# Mutating a minibinder against a HicB family protein

The starting design is a 66-residue minibinder that lays its first strand alongside a strand of the target and rests its helix against a target helix. The target is a bacterial HicB family protein, a predicted nuclease of the RNase H fold, and the sequence here may be one domain of it.

Target: MKSDMMKYKGYRATVGYDSYDHIFVGHVFGIKDSLNFYGRSIEELENSFHDSIENYLESCERFGKVPEKEFTGTFNIRTTPVIHEKASIYAAENGITLNQVVTMAMEKFLKKVAIN

Starting design: MKLIAFTINGERTKSGKTFDEVSVTADIKGDRVTARLIADGEVLRERNVPFKEANETLRDLAREVQ

Predicted starting complex, target first:
């Protein structure tokens, strides 16, 4: 079964409920630009999600910005010198990049914890 | 409740204006929403509308940066 996130045009959003104002609030996941939407019912929230994505794409085009994708595959990490050294040595010995070593390690870990 | 409906960073408009951040926000109170267009911390436009009209108003405000 799919996750409990809303999906539209390659974007995903989390859903929360604001009990003070009695509204559902959605947050688009995995991009630096801020996109949030709301509705007083699930149907209204879903429509608002789609409208928010369409508006985001239109605004990006209007301003000459490439729309951010949920995940680009590029991110920064801070790790220990020992891990950095060991991963770098492995990369050199196997003729691959450090990025490839990190990717392989993360894939193995994510498979173990059953995130798909 | 105050919600950022839409933010784009590092924008250059067609008019040649440059903003570090442009936002459209919604301040939801009961059945009314105060919608604001904010550029670099300055409110450029503000409208108070019924909740059912808020999403369209937010989209209209986003278009006013040009």
């Amino acid at each position: 079964m799919k996750s409990d996130m809303m999906k539209y045009k390659g974007y995903r959003a989390t859903v929360g409920y604001d009990s003070y104002d009695h509204i559902f609030v959605g947050h688009v996941f995995g991009i630096k630009d801020s996109l949030n939407f709301y509705g007083r019912s699930i149907e209204e929230l879903e429509n608002s999600f789609h409208d928010s994505i369409e508006n985001y794409l239109e605004s990006c085009e209007r301003f000459g910005k490439v729309p951010e994708k949920e995940f680009t595959g590029t991110f920064n990490i801070r790790t220990t010198p020992v891990i950095h050294e060991k991963a770098s040595i492995y990369a050199a010995e196997n003729g691959i990049t450090l990025n490839q070593v990190v990717t392989m390690a993360m894939e193995k870990f994510l498979k173990k914890v059953a995130i798909n | 409740m105050k919600l950022i409906a839409f933010t784009i960073n590092g924008e250059r408009t067609k008019s040649g204006k440059t903003f570090d951040e442009v936002s459209v926000t919604a301040d939801i109170k009961g059945d009314r929403v105060t919608a604001r267009l904010i550029a670099d911390g300055e409110v450029l436009r503000e409208r108070n509308v019924p909740f059912k009209e808020a999403n369209e108003t937010l989209r209209d405000l986003a278009r006013e940066v040009q």

Binder A5 and T7 pair through their backbones with target N36 and S34. Binder L3, A26, I28, F51 and L58 surround target Y38, while binder I8, E11 and V65 gather at target F63. Binder D31, R59 and R63 form salt bridges with target R40, D51 and E58, respectively.

Every structure and every change in binding described here is predicted, not measured. Each mutant is made from the best design so far, the incumbent, and compared with it. Mutations are always in the binder.

## M1K + D31Y

Q: What do M1K in the first strand and D31Y in a loop do together?

A: The mutant scores far below the incumbent and cannot be placed reliably on the target. M1 had nestled against target D18, D21, I23 and V25. Lysine may suit that partly nonpolar patch poorly, and tyrosine cannot keep the salt bridge to target R40. Either could be responsible.

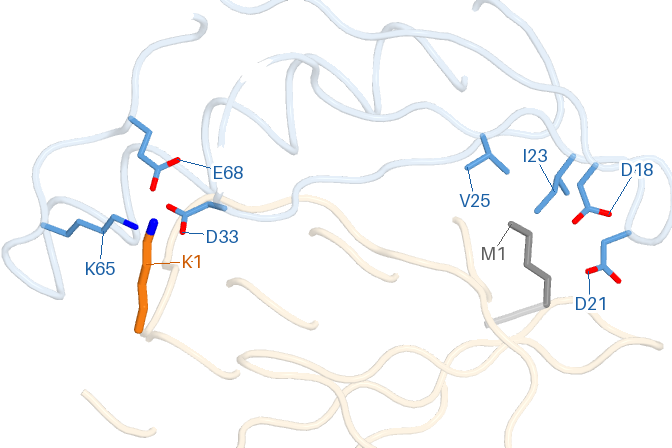
M1K laid onto the incumbent's pose near target D18, D21, I23 and V25, with the old side chain gray, the new one orange and target residues blue. Each close-up shows one of several predicted models, with close polar atoms joined by dashes; the description keeps to bonds found in a majority of the models.

## F6Y + A26R

Q: How does F6Y in the first strand fare with A26R in the fourth?

A: It scores far below, with no dependable bound structure. F6 had touched target Y56 and S59, and A26 target Y38. An added hydroxyl or a long, charged side chain may be hard to accommodate, but their effects cannot be separated.

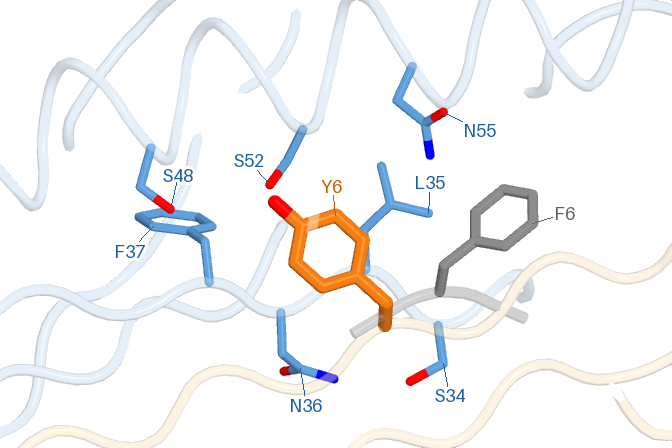
F6Y laid onto the incumbent's pose, beside target L35, S52 and N55.

## R59E + V65I

Q: What follows from R59E in the helix and V65I in the final loop?

A: This pair scores far below the incumbent, and its placement is uncertain. Glutamate puts a negative charge where arginine had paired with target D51, so repulsion is plausible. A cost from isoleucine, replacing the valine against target F63, cannot be excluded.

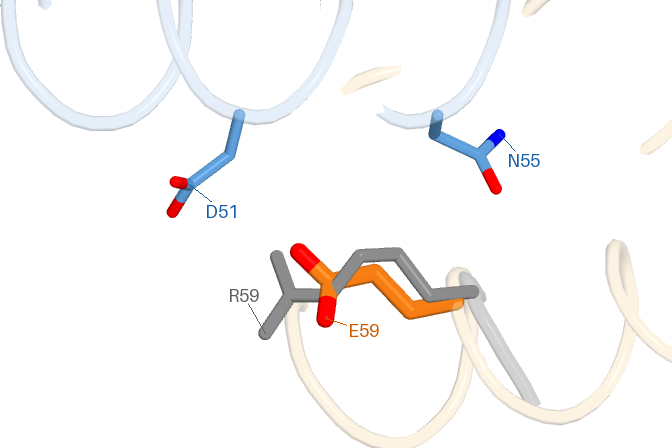
R59E laid onto the incumbent's pose, with target D51 and N55.

## M1Y

Q: Does M1Y, at the start of the first strand, make a difference?

A: It scores about level. Tyrosine keeps methionine's contacts with target D18, D21, I23 and V25, including the backbone hydrogen bond to D21, although binder A26 loses touch with target Y38. The patch seems to accept either large, uncharged side chain.

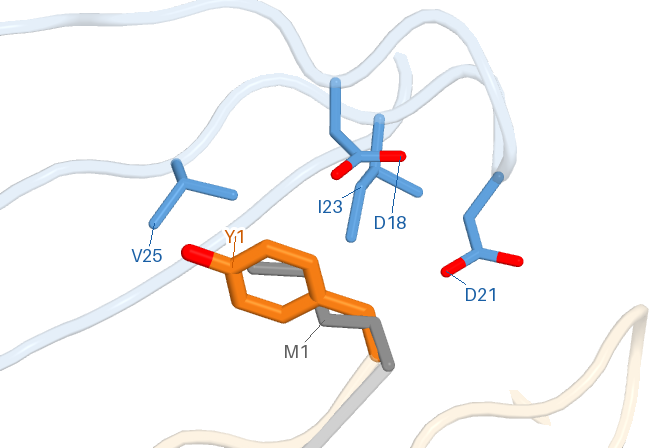
M1Y with target D18, D21, I23 and V25.

## I8L + V65L

Q: What happens with I8L in the first strand and V65L in the final loop?

A: Mutant and incumbent score about the same. L8 retains target Y56, S59 and F63 and also reaches target K65, while L65 stays on target F63. Both swaps preserve nonpolar bulk, which may be why little changes.

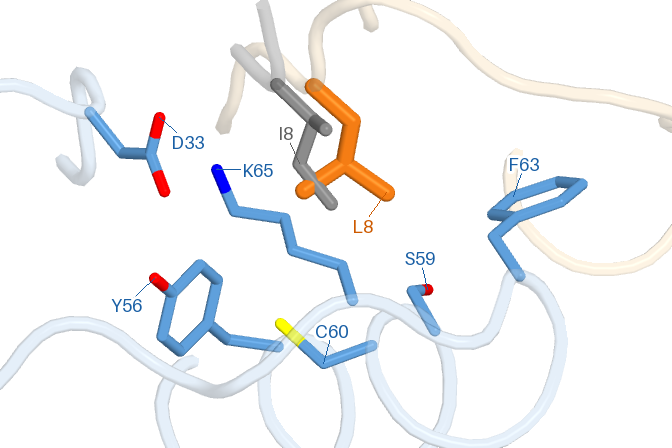
I8L among target Y56, S59, F63 and K65.

## L3S + E11V

Q: Where do L3S and E11V, in the first and second strands, leave the design?

A: It scores roughly even. Serine gives up leucine's contact with target N36 but hydrogen-bonds to target Y38, which binder L58 no longer touches. Valine lies against target F63, as glutamate did. Gains and losses may cancel.

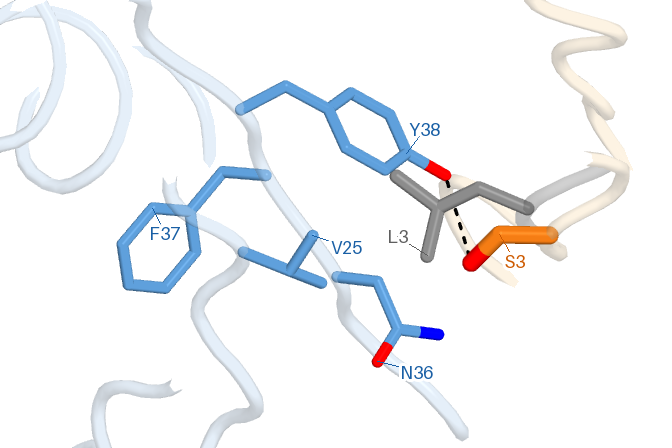
L3S near target V25, N36 and Y38.

## A26L

Q: What does A26L, a larger side chain in the fourth strand, change?

A: The result is a near tie. Leucine touches target Y38 just as alanine did, while binder L58 loses its contact with that ring. The extra bulk appears to rearrange the packing without improving it.

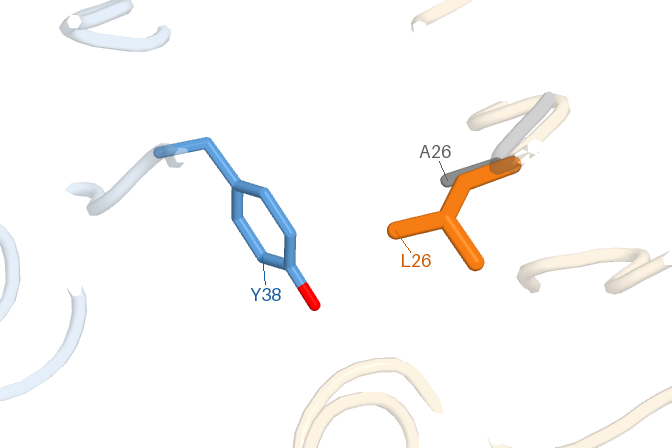
A26L beside target Y38.

## I4N + F51N

Q: How do two asparagines fare, I4N in the first strand and F51N in the helix?

A: They score on a par with the incumbent. Position 4 bonds to target N36 through its backbone, which asparagine does too. N51 loses the ring's packing against target I23 and Y38 but hydrogen-bonds to target R40, perhaps in compensation. Binder D31 also loses its salt bridge, and binder A26 and L58 leave target Y38.

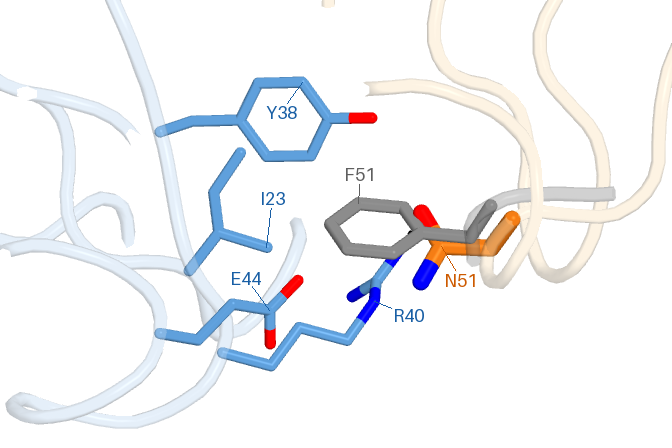
F51N with target I23, Y38, R40 and E44.

## N55Q + V65L

Q: What comes of N55Q in the helix together with V65L?

A: The mutant scores about level. Binder N55 only grazes target Y38 and S48, whereas the longer glutamine hydrogen-bonds to the Y38 backbone and to S48. L65 keeps target F63, and binder A26 loses target Y38. New hydrogen bonds need not improve predicted binding, possibly because polar groups must shed water to form them.

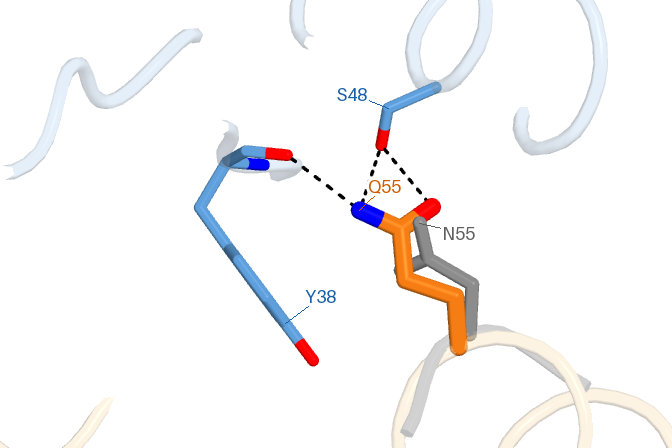
N55Q with target Y38 and S48.

## F51P

Q: How does the helix take F51P?

A: Proline scores below the incumbent, and no trustworthy complex emerges. F51 had rested against target I23, Y38 and R40, but the mutant carrying F51N tolerates losing that ring. Proline may disturb the backbone, and it lacks asparagine's hydrogen-bonding side chain.

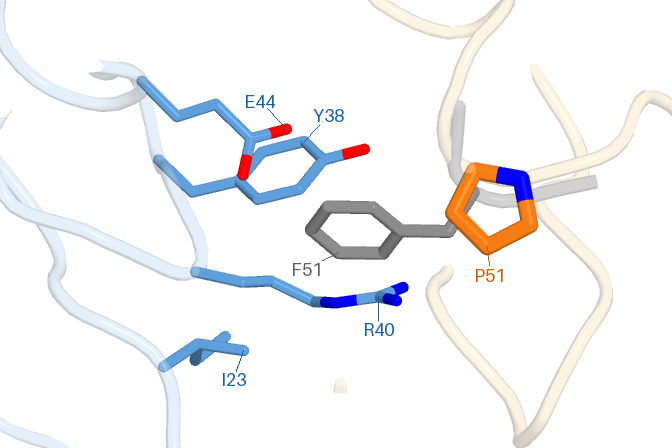
F51P laid onto the incumbent's pose, near target I23, Y38 and R40.

## E11L + V65L

Q: What is the effect of E11L in the second strand alongside V65L?

A: There is no appreciable change. Both leucines meet target F63, like the residues they replace, and binder I8 loses target Y56. More nonpolar bulk around that phenylalanine does not seem sufficient for a gain. The starting design remains the incumbent.

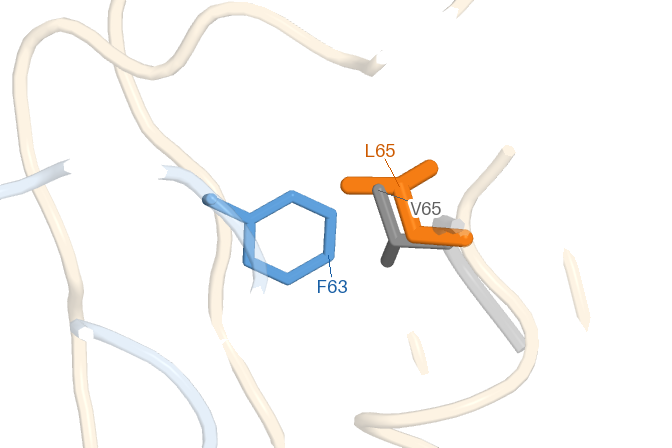
V65L beside target F63.

## L58D

Q: What happens when L58D puts a charge in the helix?

A: The mutant scores above the incumbent and replaces it, so L58D is carried forward. Leucine's packing against target Y38 gives way to a hydrogen bond, while binder L3 loses target N36. Tyrosine offers a hydroxyl as well as a ring, and a carboxylate is a good partner for it, which may explain the gain.

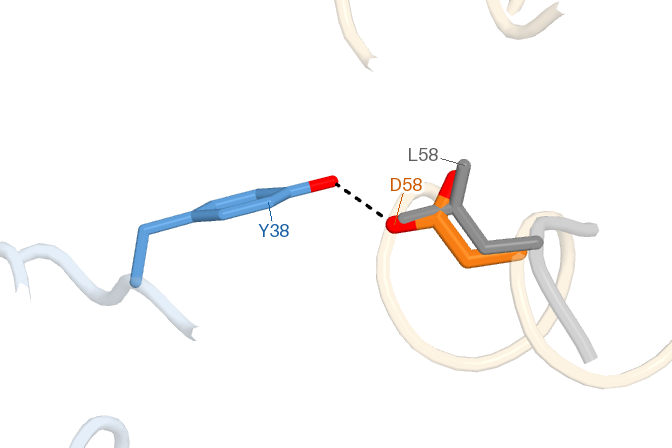
L58D beside target Y38.

## I4R + R12K

Q: Do I4R and R12K, in the first and second strands, shift the result?

A: They score about the same as the new incumbent. R4 keeps the backbone bond to target N36, and K12, like arginine, only brushes target F63, so neither side chain seems important. Elsewhere, binder N55 gains packing against target Y38 and binder N9 loses a backbone bond to target K65.

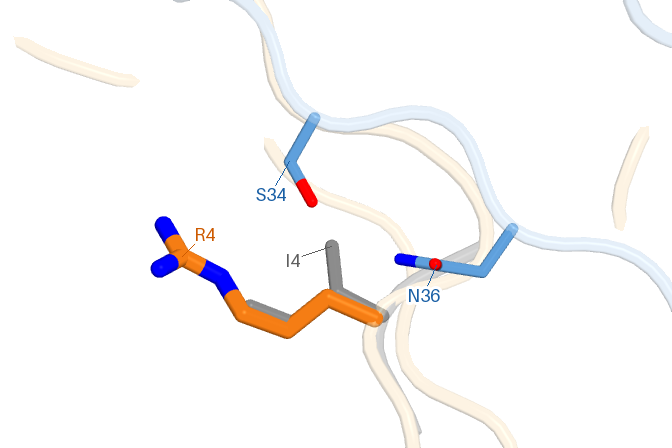
I4R with target S34 and N36.

## A62M

Q: How does A62M, late in the helix, compare?

A: It scores roughly level and is not kept. Methionine preserves the backbone bond to target R62 and reaches target F63. Binder F6, E11 and V65 gain contacts with target N55, K65 and R62, respectively, but binder R59 loses its salt bridge to target D51, possibly offsetting them.

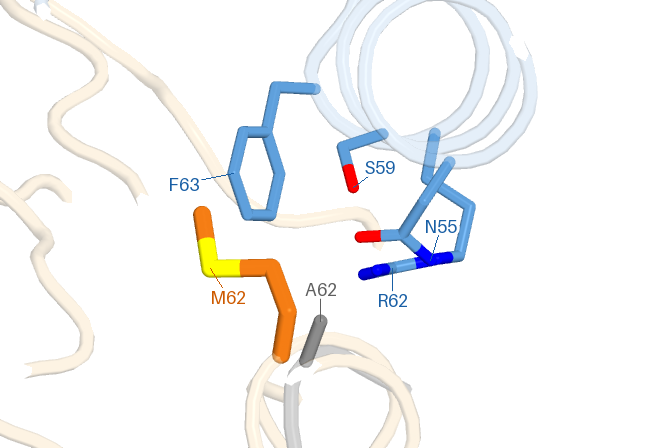
A62M near target N55, S59, R62 and F63.

## N55H

Q: What does N55H do in the middle of the helix?

A: Histidine scores below the incumbent. In this background binder N55 already hydrogen-bonds to target S48 and the backbone of target Y38. Histidine keeps both bonds and adds packing, while binder N9 loses its backbone bond to target K65. The local contacts do not explain the drop.

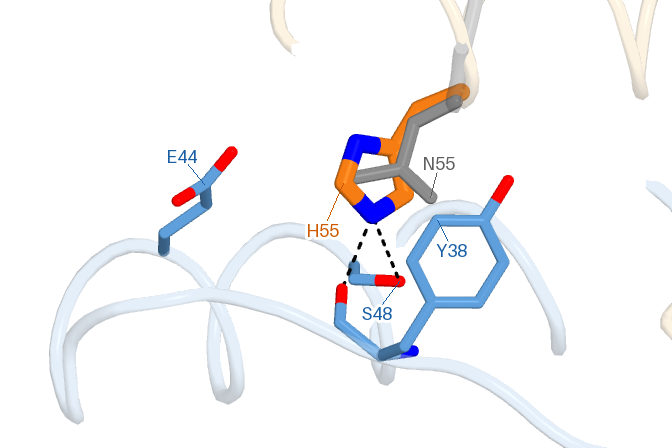
N55H with target Y38, E44 and S48.

## A26L + I28H

Q: How do A26L and I28H fare together in the fourth strand?

A: They score far below, leaving the binding arrangement unresolved. Both original residues lay against target Y38. A26L alone is neutral in the starting design, so suspicion falls on the more polar histidine or on crowding between the pair, though I28H is not tested alone.

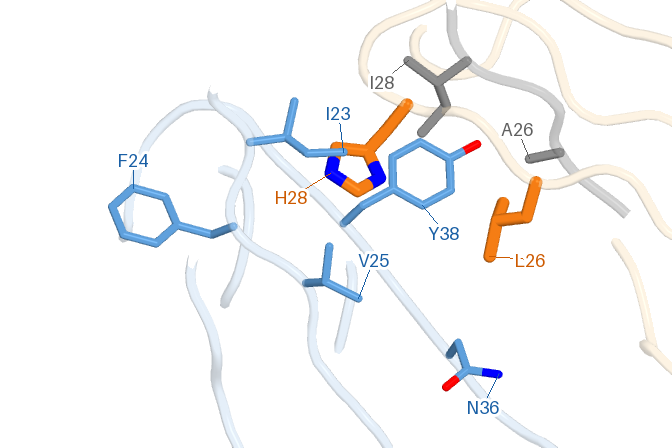
I28H and A26L laid onto the incumbent's pose, near target I23, V25, N36 and Y38.

## T7S + E11V

Q: What results from T7S in the first strand and E11V in the second?

A: This mutant scores far above the incumbent, and both mutations join L58D. Serine keeps the backbone pairing with target S34. E11 has no stable contact in the L58D design, whereas valine settles against target F63, and neighbouring binder R12 gains a backbone bond to that residue. Binder N55 adds packing with target S48, and binder R59 switches its salt bridge from target D51 to E58.

A closer fit around target F63 is a plausible cause. However, E11V brings no gain with L3S in the starting design, so the credit belongs to the pair in this background.

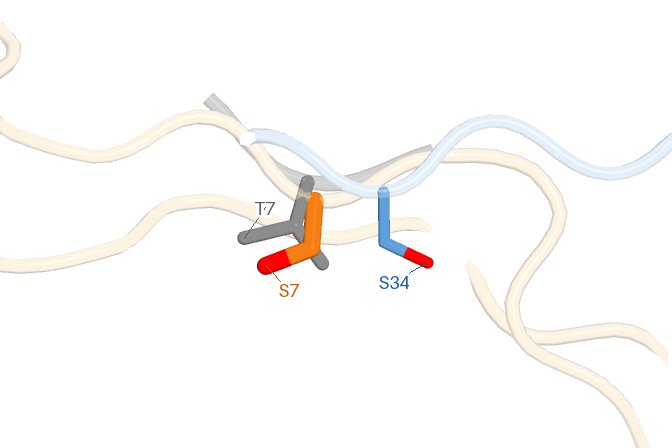
T7S beside target S34.

## V65G

Q: What happens when V65G removes a side chain from the final loop?

A: Glycine scores far below the incumbent. It hardly reaches target F63, and binder I8, R12 and V22 lose their contacts with that residue too, although binder F6 and S7 gain packing elsewhere. Since leucine is tolerated here, a nonpolar side chain at 65 probably holds this cluster together.

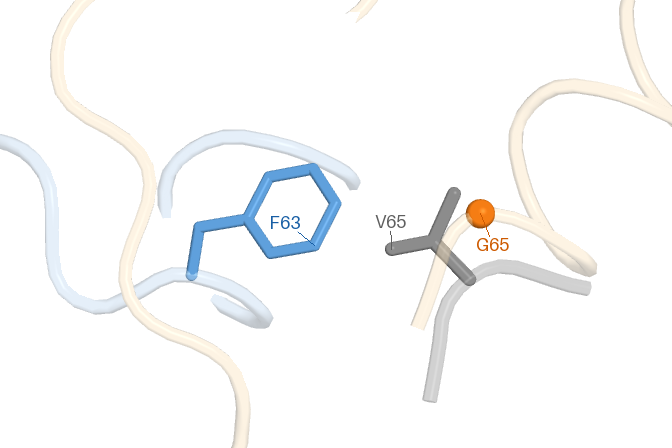
V65G beside target F63.

## F6I + A62M

Q: How does F6I in the first strand combine with A62M in the helix?

A: The pair scores above the incumbent, and both mutations are kept. F6 only skims the target in this background, while isoleucine fits against target L35, N55 and Y56. M62 again reaches target F63. Binder I8, N55 and R63 gain contacts, but binder R12 and V22 leave target F63, and binder D58 loses its bond to target Y38. The earlier tie for A62M suggests that F6I contributes, though the two may depend on each other.

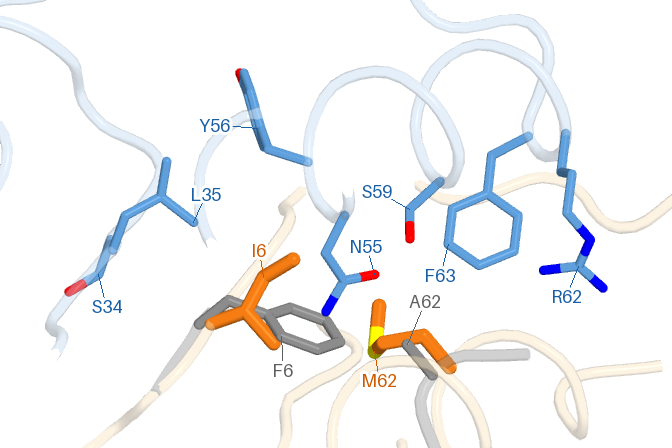
F6I and A62M with target L35, N55, Y56, R62 and F63.

## What this target wants from a binder

The best design is F6I + T7S + E11V + L58D + A62M. It scores far above the start, and its interface is predicted with confidence.

Final design: MKLIAISINGVRTKSGKTFDEVSVTADIKGDRVTARLIADGEVLRERNVPFKEANETDRDLMREVQ

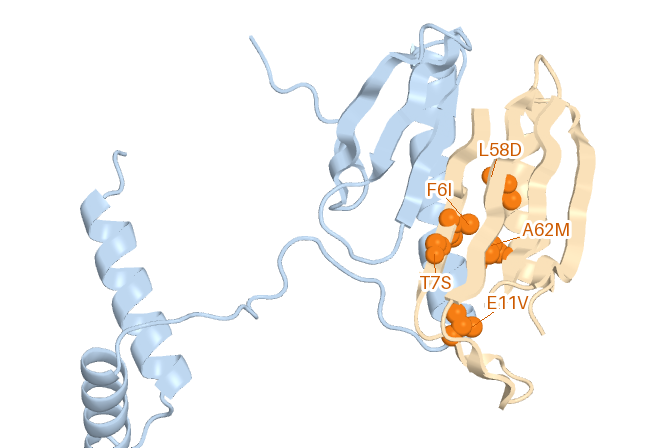
The whole final complex, with the target pale blue, the binder pale orange and side chains that differ from the start as orange spheres.

The predictions favor a first strand whose backbone pairs with target S34 and N36, leaving freedom in the side chain at binder position 4. Position 1 accepts methionine or tyrosine, and isoleucine at 6 suits the surface at target L35 and Y56. Around target F63 they favor nonpolar side chains at binder 8, 11, 62 and 65, and strongly disfavor glycine at 65.

Near target Y38, they favor keeping binder 26 and 28 nonpolar and placing aspartate at 58, although its hydrogen bond is absent from the final model. Position 51 accepts phenylalanine or asparagine, and 55 asparagine or glutamine, while proline at 51 and histidine at 55 lower predicted binding.

The best design also keeps complementary charges, with binder D31 facing target R40 and binder R59 and R63 facing target E58. The combinations M1K + D31Y, F6Y + A26R, R59E + V65I and A26L + I28H are all predicted to be very costly, though none of those losses can be assigned to a single mutation.